# Fitting an antibody Fv to a CARDB domain-containing protein

The starting design is an antibody Fv that rests its heavy chain (HC) mainly on strands of the target, a CARDB domain-containing protein, while its light chain (LC) reaches neighbouring loops.

Target: MTVTGVQRAQTGGLHAVVVTIVNTGLDTASYAVQVDFTDTSGKAVDSAVVGVEGLPAGDKAQPIAFSRAPADQTLLPVVVKAVRF

Starting design: VH: QVQLKQSGPGLVQPGGSLSITCTVSGFSLDFFIIHWVRQSPGKGLEWLGVIESDGSTQYNTPFTSRLSINKDNSKSQVFFKMNSLQSNDTAIYYCARGLFSPLSGLDYWGQGTLVTVSA VL: DIQMTQSPVILSVSPGERVSFSCRASQSVYILLHWYQQRTNGSPRLLIKYANQLHSGIPSRFSGSGSGTDFTLSINSVESEDIADYYCQQDYSTLLTFGAGTKLELK

Predicted starting complex, target first:
């Protein structure tokens, strides 16, 4: 499972990150991923959970996590938790 | 096969307490957020509060003094309790799942619990 | 609190007509606006998320548009099963709020 960021300008003002989820298993599965948006000191200033339900084996999904944090603040996304179910 | 099943009373006396259990299946409360919303003819859909994946809660301002939401992740259960009910608390009460943090909408809803407050 | 104002209160249409539902927010909610359908005796059903993204399993005749304060839900050809109440809900504030709803009915 991998996370890929999307720059703020591409979303028209909201902080956003594209989360790439790949089902490398043999069965259809669901995923939930927690992303923290961290400031330049590494402190989480916001969090989001994204995911996909019923992702077929071998397929990928790219949900977008958004943040309510001020658009002019520099934030770095960090995956802090992921679950497959 | 995501489900939210609600229990709890249908009839409450004025001044009484309301308890509803929302039992979830098909997902884990470790990552998913449960909101509570009620619906009445006078006020429509009214958000009451939320319990987040880490167990923290936020309550709508009018309810902070009389609302308590708790959960037991190992039992897949969320517990809603509201005290000091009056006639204007008569409503259908729902639990609903937030799939992707508060920014994702409420994608699965319980069947609703009709609560009538009568003398 | 962010107030959500829906108009009109009632839409009366014939099957096959195009209809639009209006929702206005008292301040910008960016694209953090969701639409729900509620049929008689049913629970709310998520239709549109993030202003314009169709939720899984929702028919393509439904669409959403708008950003900021003005939002529109559209059904391009109404079917009898679309008779329901429709609600918008903002998710920008941690205090979630819903509109009062628009009832869709058949003539």
């Amino acid at each position: 499972m991998t996370v890929t960021g999307v720059q703020r300008a591409q979303t028209g003002g909201l902080h956003a990150v594209v989360v790439t989820i790949v089902n490398t298993g043999l069965d259809t599965a669901s995923y939930a991923v927690q992303v923290d948006f961290t400031d330049t000191s590494g402190k989480a200033v916001d969090s989001a959970v994204v995911g996909v339900e019923g992702l077929p084996a071998g397929d990928k999904a790219q949900p977008i996590a958004f943040s309510r944090a001020p658009a002019d603040q520099t934030l770095l996304p960090v995956v802090v938790k992921a679950v497959r179910f | 096969q995501v489900q939210l099943k609600q229990s709890g009373p249908g009839l409450v006396q004025p001044g009484g307490s309301l308890s509803i259990t929302c039992t979830v299946s098909g997902f884990s409360l470790d990552f998913f957020i449960i909101h509570w919303v009620r619906q009445s003819p006078g006020k429509g859909l009214e958000w009451l509060g939320v319990i987040e994946s880490d167990g923290s809660t936020q309550y709508n301002t009018p309810f902070t003094s009389r609302l308590s939401i708790n959960k037991d992740n190992s039992k897949s259960q969320v517990f809603f309790k509201m005290n000091s009910l009056q006639s204007n608390d008569t409503a259908i009460y729902y639990c609903a799942r937030g799939l992707f943090s508060p920014l994702s909408g409420l994608d699965y809803w319980g069947q609703g619990t009709l609560v009538t407050v009568s003398a | 609190d962010i107030q959500m104002t829906q108009s009109p209160v009632i839409l009366s249409v014939s099957p096959g007509e195009r209809v639009s539902f209006s929702c206005r927010a008292s301040q910008s909610v960016y694209i953090l606006l969701h639409w729900y359908q509620q049929r008689t005796n049913g629970s709310p059903r998520l239709l549109i998320k993030y202003a314009n993204q169709l939720h899984s399993g929702i028919p393509s005749r439904f669409s959403g548009s708008g950003s900021g304060t003005d939002f529109t839900l559209s059904i391009n050809s109404v079917e009898s099963e679309d008779i329901a109440d429709y609600y918008c809900q903002q998710d920008y504030s941690t205090l979630l709020t819903f509109g009062a709803g628009t009832k869709l009915e058949l003539k």

All structures and binding effects here are computed predictions, not experimental findings. Numbering is sequential along each chain, and residues without an HC or LC label belong to the target.

HC Phe31 and HC Phe32 lie against Val83 and Phe85, HC Phe100 covers Val49 to Gly51, and HC Arg97 forms a salt bridge with Glu53. Both chains meet Phe66 and Arg68, and the LC also touches Leu14. Each variant is built on, and compared with, the best design so far, called the working design.

## The heavy-chain loops and their light-chain neighbours

Does predicted binding rise after HC Leu106Met? Yes, it rises, and this becomes the working design. Neither side chain at this CDR-H3 position steadily touches the target, so the contacts leave the gain unexplained.

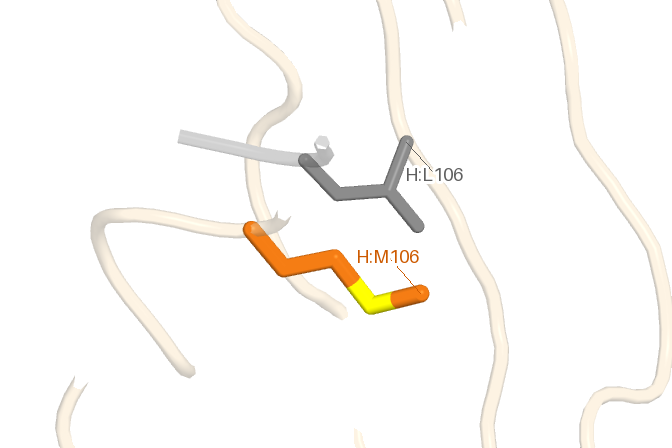
HC Leu106Met has no target residue near enough to draw; close-ups show old side chains gray, new ones orange and target residues blue. Here and below, any dashes link polar atoms that lie close in one sampled model; some don't hold up in repeat predictions, and the text doesn't count them.

Is HC Phe27Leu/LC Tyr30Phe/LC Tyr92Arg a better, worse or equivalent predicted binder? Worse, and its pose is uncertain. HC Phe27 only grazes Glu53, and LC position 30, against Leu14, stays aromatic. The likelier problem is replacing LC Tyr92, which leans on Arg68, with another positive charge.

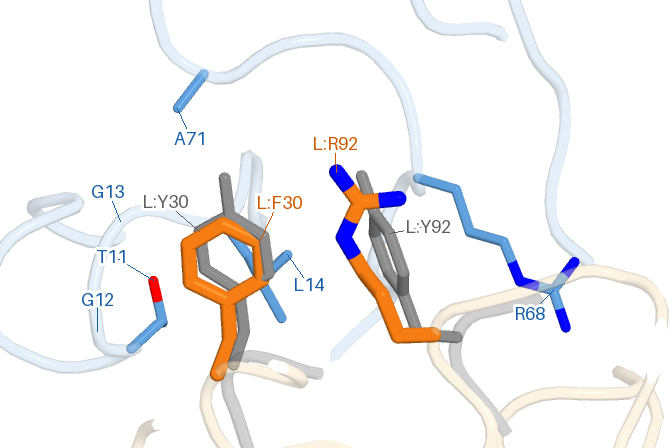
LC Tyr30Phe and LC Tyr92Arg with Leu14 and Arg68.

Could HC Phe31Ile/HC Ser101Lys/LC Tyr30Ile/LC Tyr50Leu cost the binder some modelled grip? Yes, the grip loosens greatly, and no reliable pose emerges. Rings covering Val83, Phe85, Leu14 and Phe66 give way to smaller side chains, while a long lysine arrives near Val49. Any of these could contribute.

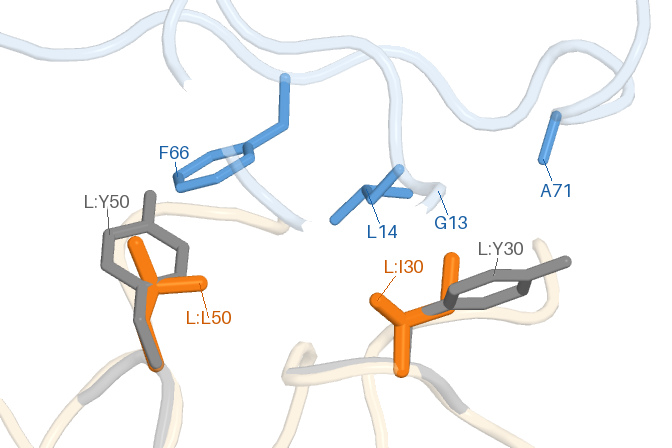
LC Tyr30Ile and LC Tyr50Leu, laid onto the earlier pose, with Leu14 and Phe66.

In the model, does HC Phe32Pro/HC Phe100Leu/LC Thr94Asn tighten or loosen the complex? It loosens it severely, leaving the binder's placement unclear. LC Thr94 only brushes Arg68, but HC Phe32 rests on Glu53 and Phe85, and HC Phe100 spans Ala32, Val49 to Val52 and Phe85. Losing those broad rings probably matters more.

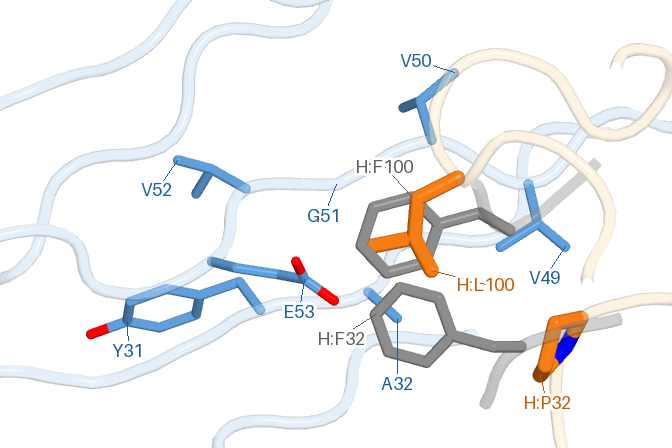
HC Phe100Leu and HC Phe32Pro with Ala32 and Val49 to Glu53.

Would you judge HC Phe31Tyr/HC Ser101Asp/LC Asp91Ser a better or worse predicted binder? A better one, and all three substitutions are carried forward. HC Tyr31 keeps a ring on Val83 and Phe85, and HC Asp101 lightly touches Ala48 as well as Val49. Yet LC position 91 gives up its salt bridge and backbone hydrogen bond with Arg68, and HC Phe100 leaves Phe85, so the contacts offer no clear explanation.

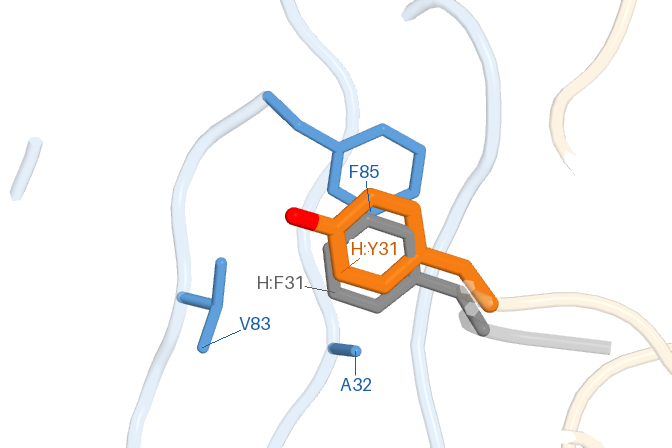
HC Phe31Tyr with Ala32, Val83 and Phe85.

## The rim and the central strand

Is LC Gln53Thr expected to increase affinity? No, little change is expected, and the working design stands. Neither polar side chain makes lasting target contact from this CDR-L2 position.

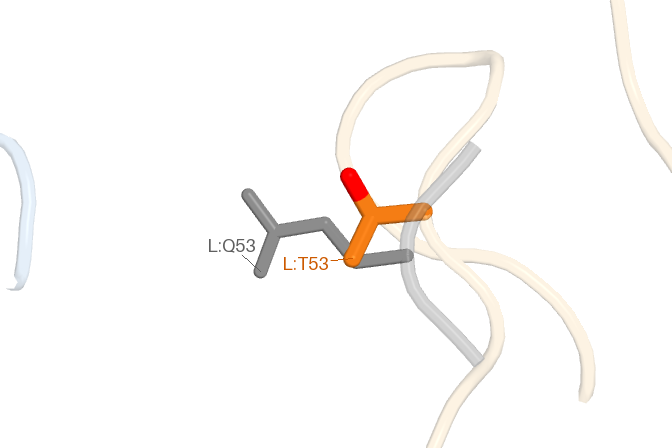
LC Gln53Thr, with no target residue near enough to draw.

Does modelled binding rise after HC Gly26Arg/HC Tyr31Asn/LC Tyr92Asn? No, it falls steeply, with no dependable pose. Arginine near Glu53 might look attractive, but the small, polar asparagines probably cannot replace the rings lying on Val83, Phe85 and Arg68.

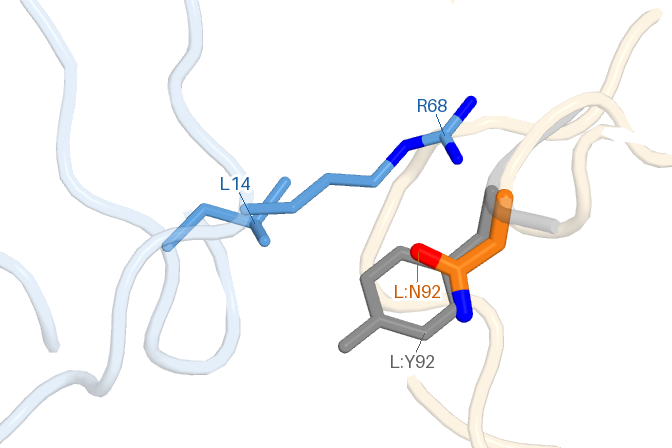
LC Tyr92Asn with Leu14 and Arg68.

How does HC Phe27Tyr/LC Tyr30Glu/LC Tyr50Ile rate in prediction: better, worse or equivalent? Much worse, and the model cannot place it confidently. The HC substitution is a mild one at the rim. Glutamate, however, brings charge to the uncharged Gly12 to Leu14 loop, and isoleucine removes a ring from Phe66, both plausible costs.

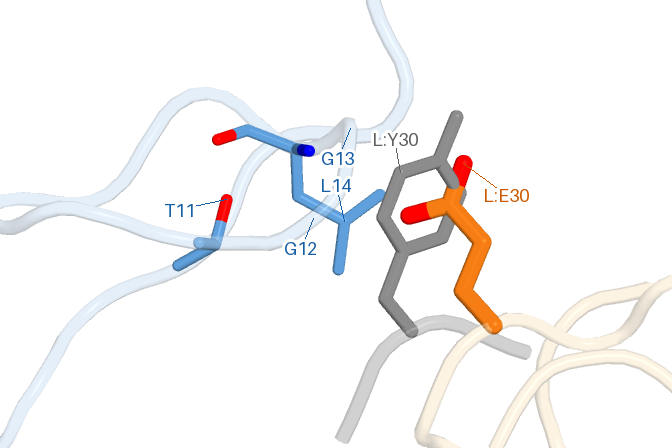
LC Tyr30Glu with Thr11 to Leu14.

Could HC Phe100Arg weaken the predicted grip? Yes, drastically: this substitution alone leaves no trustworthy pose. The CDR-H3 phenylalanine lies across Ala32, Val49, Val50 and Gly51. With no side chain on Gly51, this nonpolar patch likely suits a flat ring far better than a flexible, charged arginine.

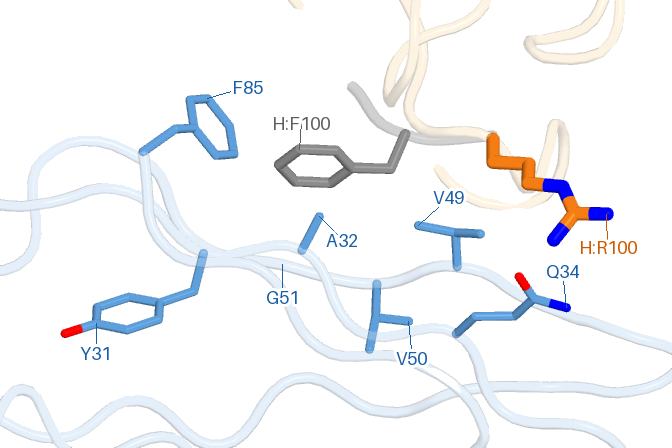
HC Phe100Arg with Ala32, Val49 to Gly51 and Phe85.

## Around Phe66 and Arg68

Does HC Leu103Ile tighten or loosen the modelled complex? Neither, so the working design keeps leucine. Isoleucine drops the contact with Arg68 but stays against Phe66, suggesting that either branched nonpolar side chain can serve there.

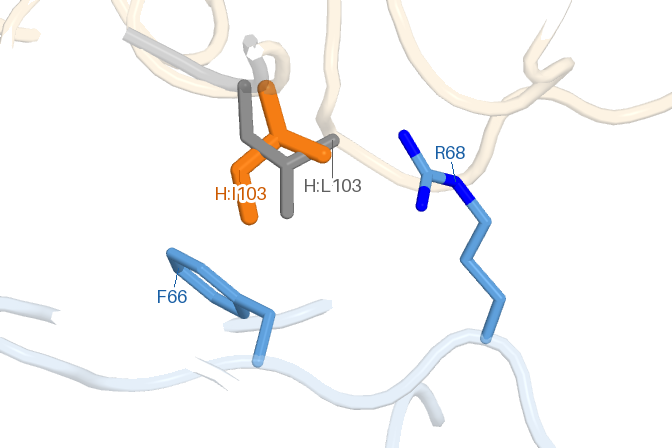
HC Leu103Ile with Phe66 and Arg68.

Does HC Tyr31Ser/HC Asp101Glu/LC Ser91His/LC Tyr92Arg make a better or worse predicted binder? A far worse one, of uncertain orientation. The light contacts at HC 101 and LC 91 receive larger side chains, the ring over Val83 and Phe85 disappears, and arginine again replaces the tyrosine beside Arg68. Crowding, lost packing and repulsion are all possible causes.

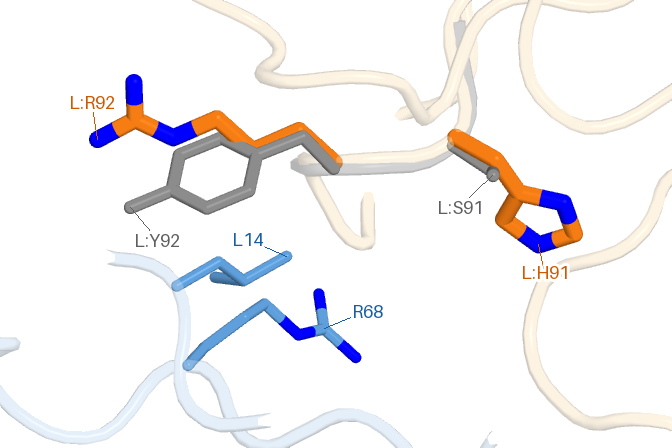
LC Tyr92Arg and LC Ser91His, laid onto the earlier pose, with Leu14 and Arg68.

Should LC Ile31Phe/LC Ser91Phe/LC Tyr92Phe be expected to raise affinity? No, a decrease is expected. LC Phe92 preserves the packing and backbone hydrogen bond with Arg68, LC Phe91 adds a backbone bond there, and HC Asp101 settles against Val49. But LC position 31, in CDR-L1, trades Phe66 for Thr11 and Leu14, which may outweigh those gains.

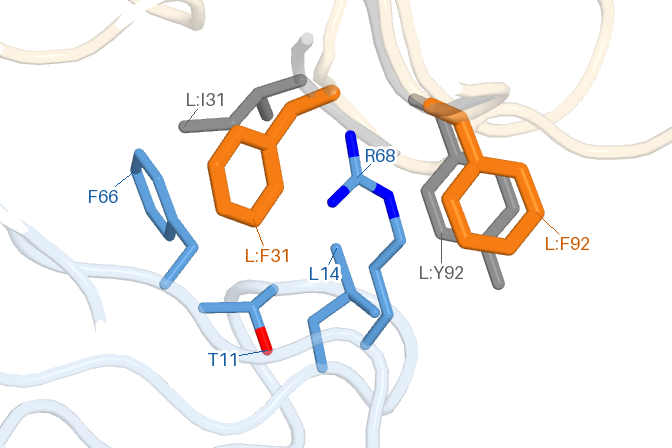
LC Tyr92Phe and LC Ile31Phe with Thr11, Leu14, Phe66 and Arg68.

Does computed binding rise after HC Tyr31Phe/HC Asp101Ser/HC Leu103Pro/LC Leu95Thr? No, it falls, despite backbone hydrogen bonds gained from HC Ser101 to Val49 and from LC Ser91 to Arg68. HC Phe31 still covers Val83 and Phe85, and LC position 95 stays clear of the target. HC Pro103 loses Phe66 and only skims Arg68, a plausible cost, though reversing two earlier substitutions could also matter.

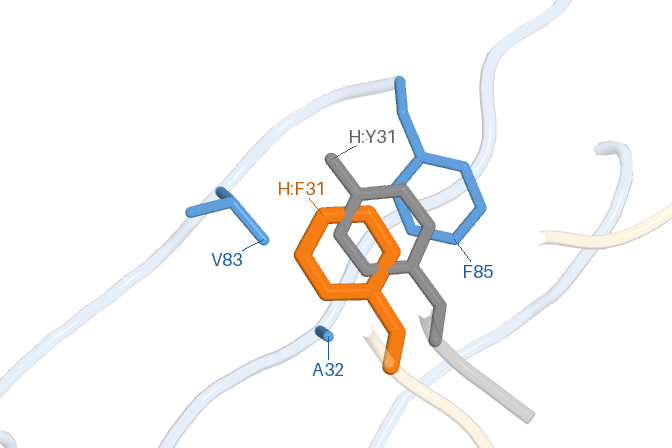
HC Tyr31Phe with Ala32, Val83 and Phe85.

## Across the Phe85 and Leu14 patches

Is HC Phe32Lys/HC Asp101Ile/LC Tyr30Met predicted to be better, worse or equivalent? Far worse, with no convincing pose. Lysine could in principle pair with Glu53, but it sacrifices the CDR-H1 ring on Phe85. Methionine removes the ring along Gly12 to Leu14, and isoleucine replaces a polar group near Val49, so the cause cannot be singled out.

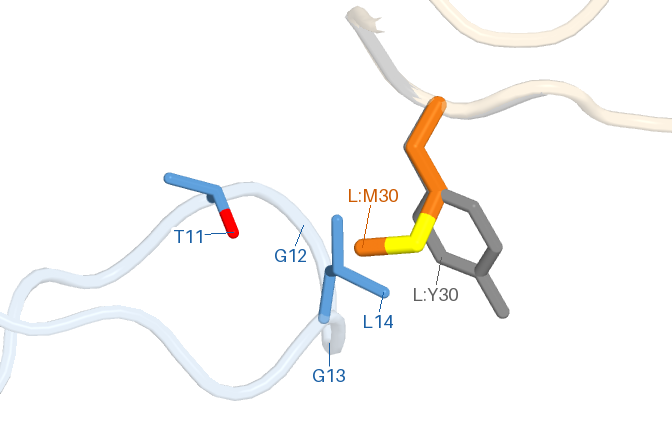
LC Tyr30Met, laid onto the earlier pose, with Thr11 to Leu14.

Could HC Phe32Ser/HC Phe100Asn/HC Leu103Phe/LC Leu32Met reduce the modelled grip? Yes, sharply, and the binder's position becomes unclear. Small polar groups replace the rings on Phe85 and the Val49 strand, probably stripping away nonpolar packing. Any effect of reshaping the two leucines against Phe66 is masked.

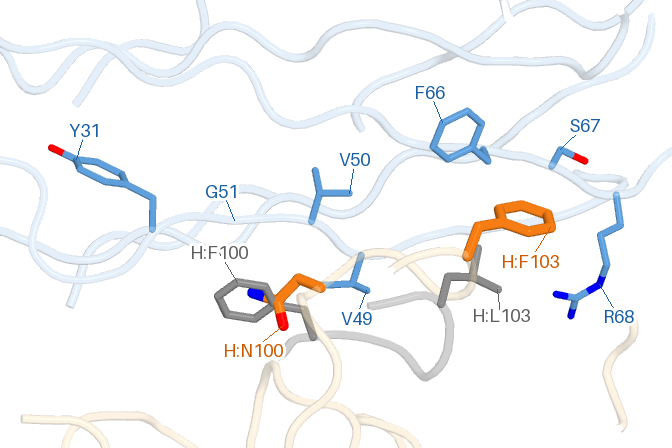
HC Phe100Asn and HC Leu103Phe with Val49 to Gly51, Phe66 and Arg68.

In the model, does HC Ile34Val/HC Leu99Gly/HC Leu103Ile/LC Gln53Thr tighten or loosen the complex? It tightens it, and all four enter the working design. HC Ile103 rests on Phe66 and Arg68, the other three make no steady target contact, and HC Phe100 regains Phe85. The last two substitutions are each neutral alone, so the smaller residues at HC 34 and 99, or the combination, may help CDR-H3 settle.

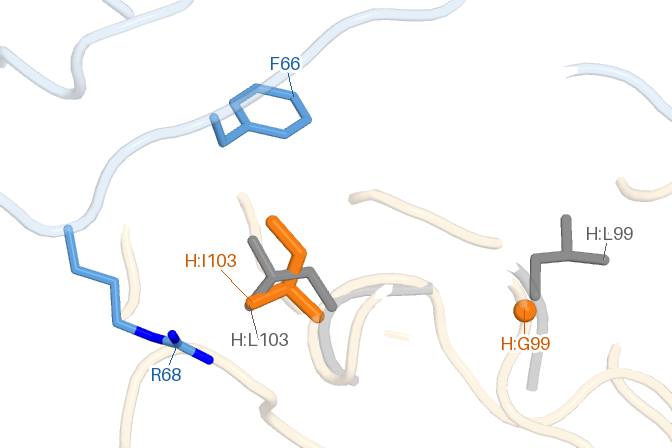
HC Leu103Ile and HC Leu99Gly with Phe66 and Arg68.

Would you rate HC Phe32Leu/HC Ile103Thr/LC Tyr30Gly/LC Leu32Tyr a better or worse predicted binder? Much worse, and no pose is well supported. Side chains shrink against Phe85 and Phe66, and the one on Gly13 and Leu14 vanishes. Tyrosine may also crowd the space LC Leu32 fills by Leu14 and Phe66.

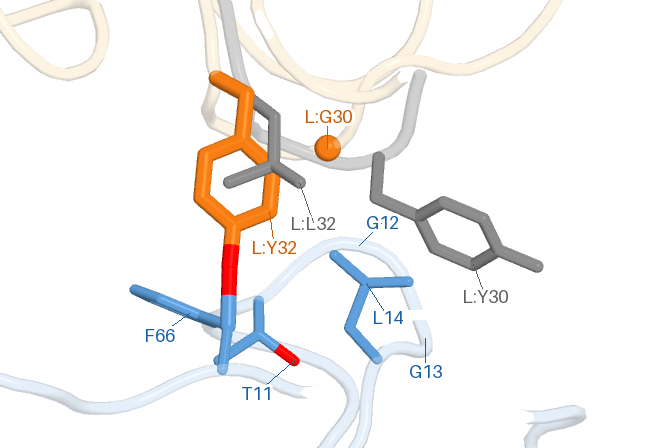
LC Leu32Tyr and LC Tyr30Gly with Gly13, Leu14 and Phe66.

## What the target wants

The best design carries HC Phe31Tyr/Ile34Val/Leu99Gly/Ser101Asp/Leu103Ile/Leu106Met and LC Gln53Thr/Asp91Ser. It is predicted to bind far better than the start, with moderate confidence in its interface.

Final design: VH: QVQLKQSGPGLVQPGGSLSITCTVSGFSLDYFIVHWVRQSPGKGLEWLGVIESDGSTQYNTPFTSRLSINKDNSKSQVFFKMNSLQSNDTAIYYCARGGFDPISGMDYWGQGTLVTVSA VL: DIQMTQSPVILSVSPGERVSFSCRASQSVYILLHWYQQRTNGSPRLLIKYANTLHSGIPSRFSGSGSGTDFTLSINSVESEDIADYYCQQSYSTLLTFGAGTKLELK

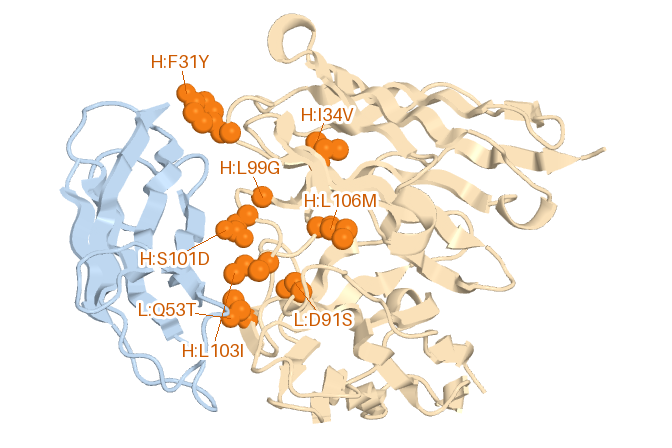
The final complex, with target pale blue, binder pale orange and side chains differing from the start as orange spheres.

The predictions favor phenylalanine at HC 100, over Val49 to Gly51, where a single substitution gives the clearest evidence. Less directly, they favor rings at HC 31 and 32 around Phe85, LC 30 on Leu14, LC 50 on Phe66 and LC 92 on Arg68. Phe66 also appears to want branched nonpolar partners: leucine or isoleucine at HC 103, with LC Ile31 and LC Leu32.

Among polar contacts, the best design keeps HC Arg97 paired with Glu53, though this pairing is never varied. HC Asp101 hydrogen bonds to the Val49 backbone, and LC Ser91 and LC Tyr92 make backbone bonds to Arg68, where a salt bridge seems dispensable.

The predictions argue against trading interface rings for small or charged residues, placing arginine beside Arg68, or giving up Phe66 packing for extra hydrogen bonds. They favor keeping this nonpolar core intact while exploring nearby positions that do not touch the target.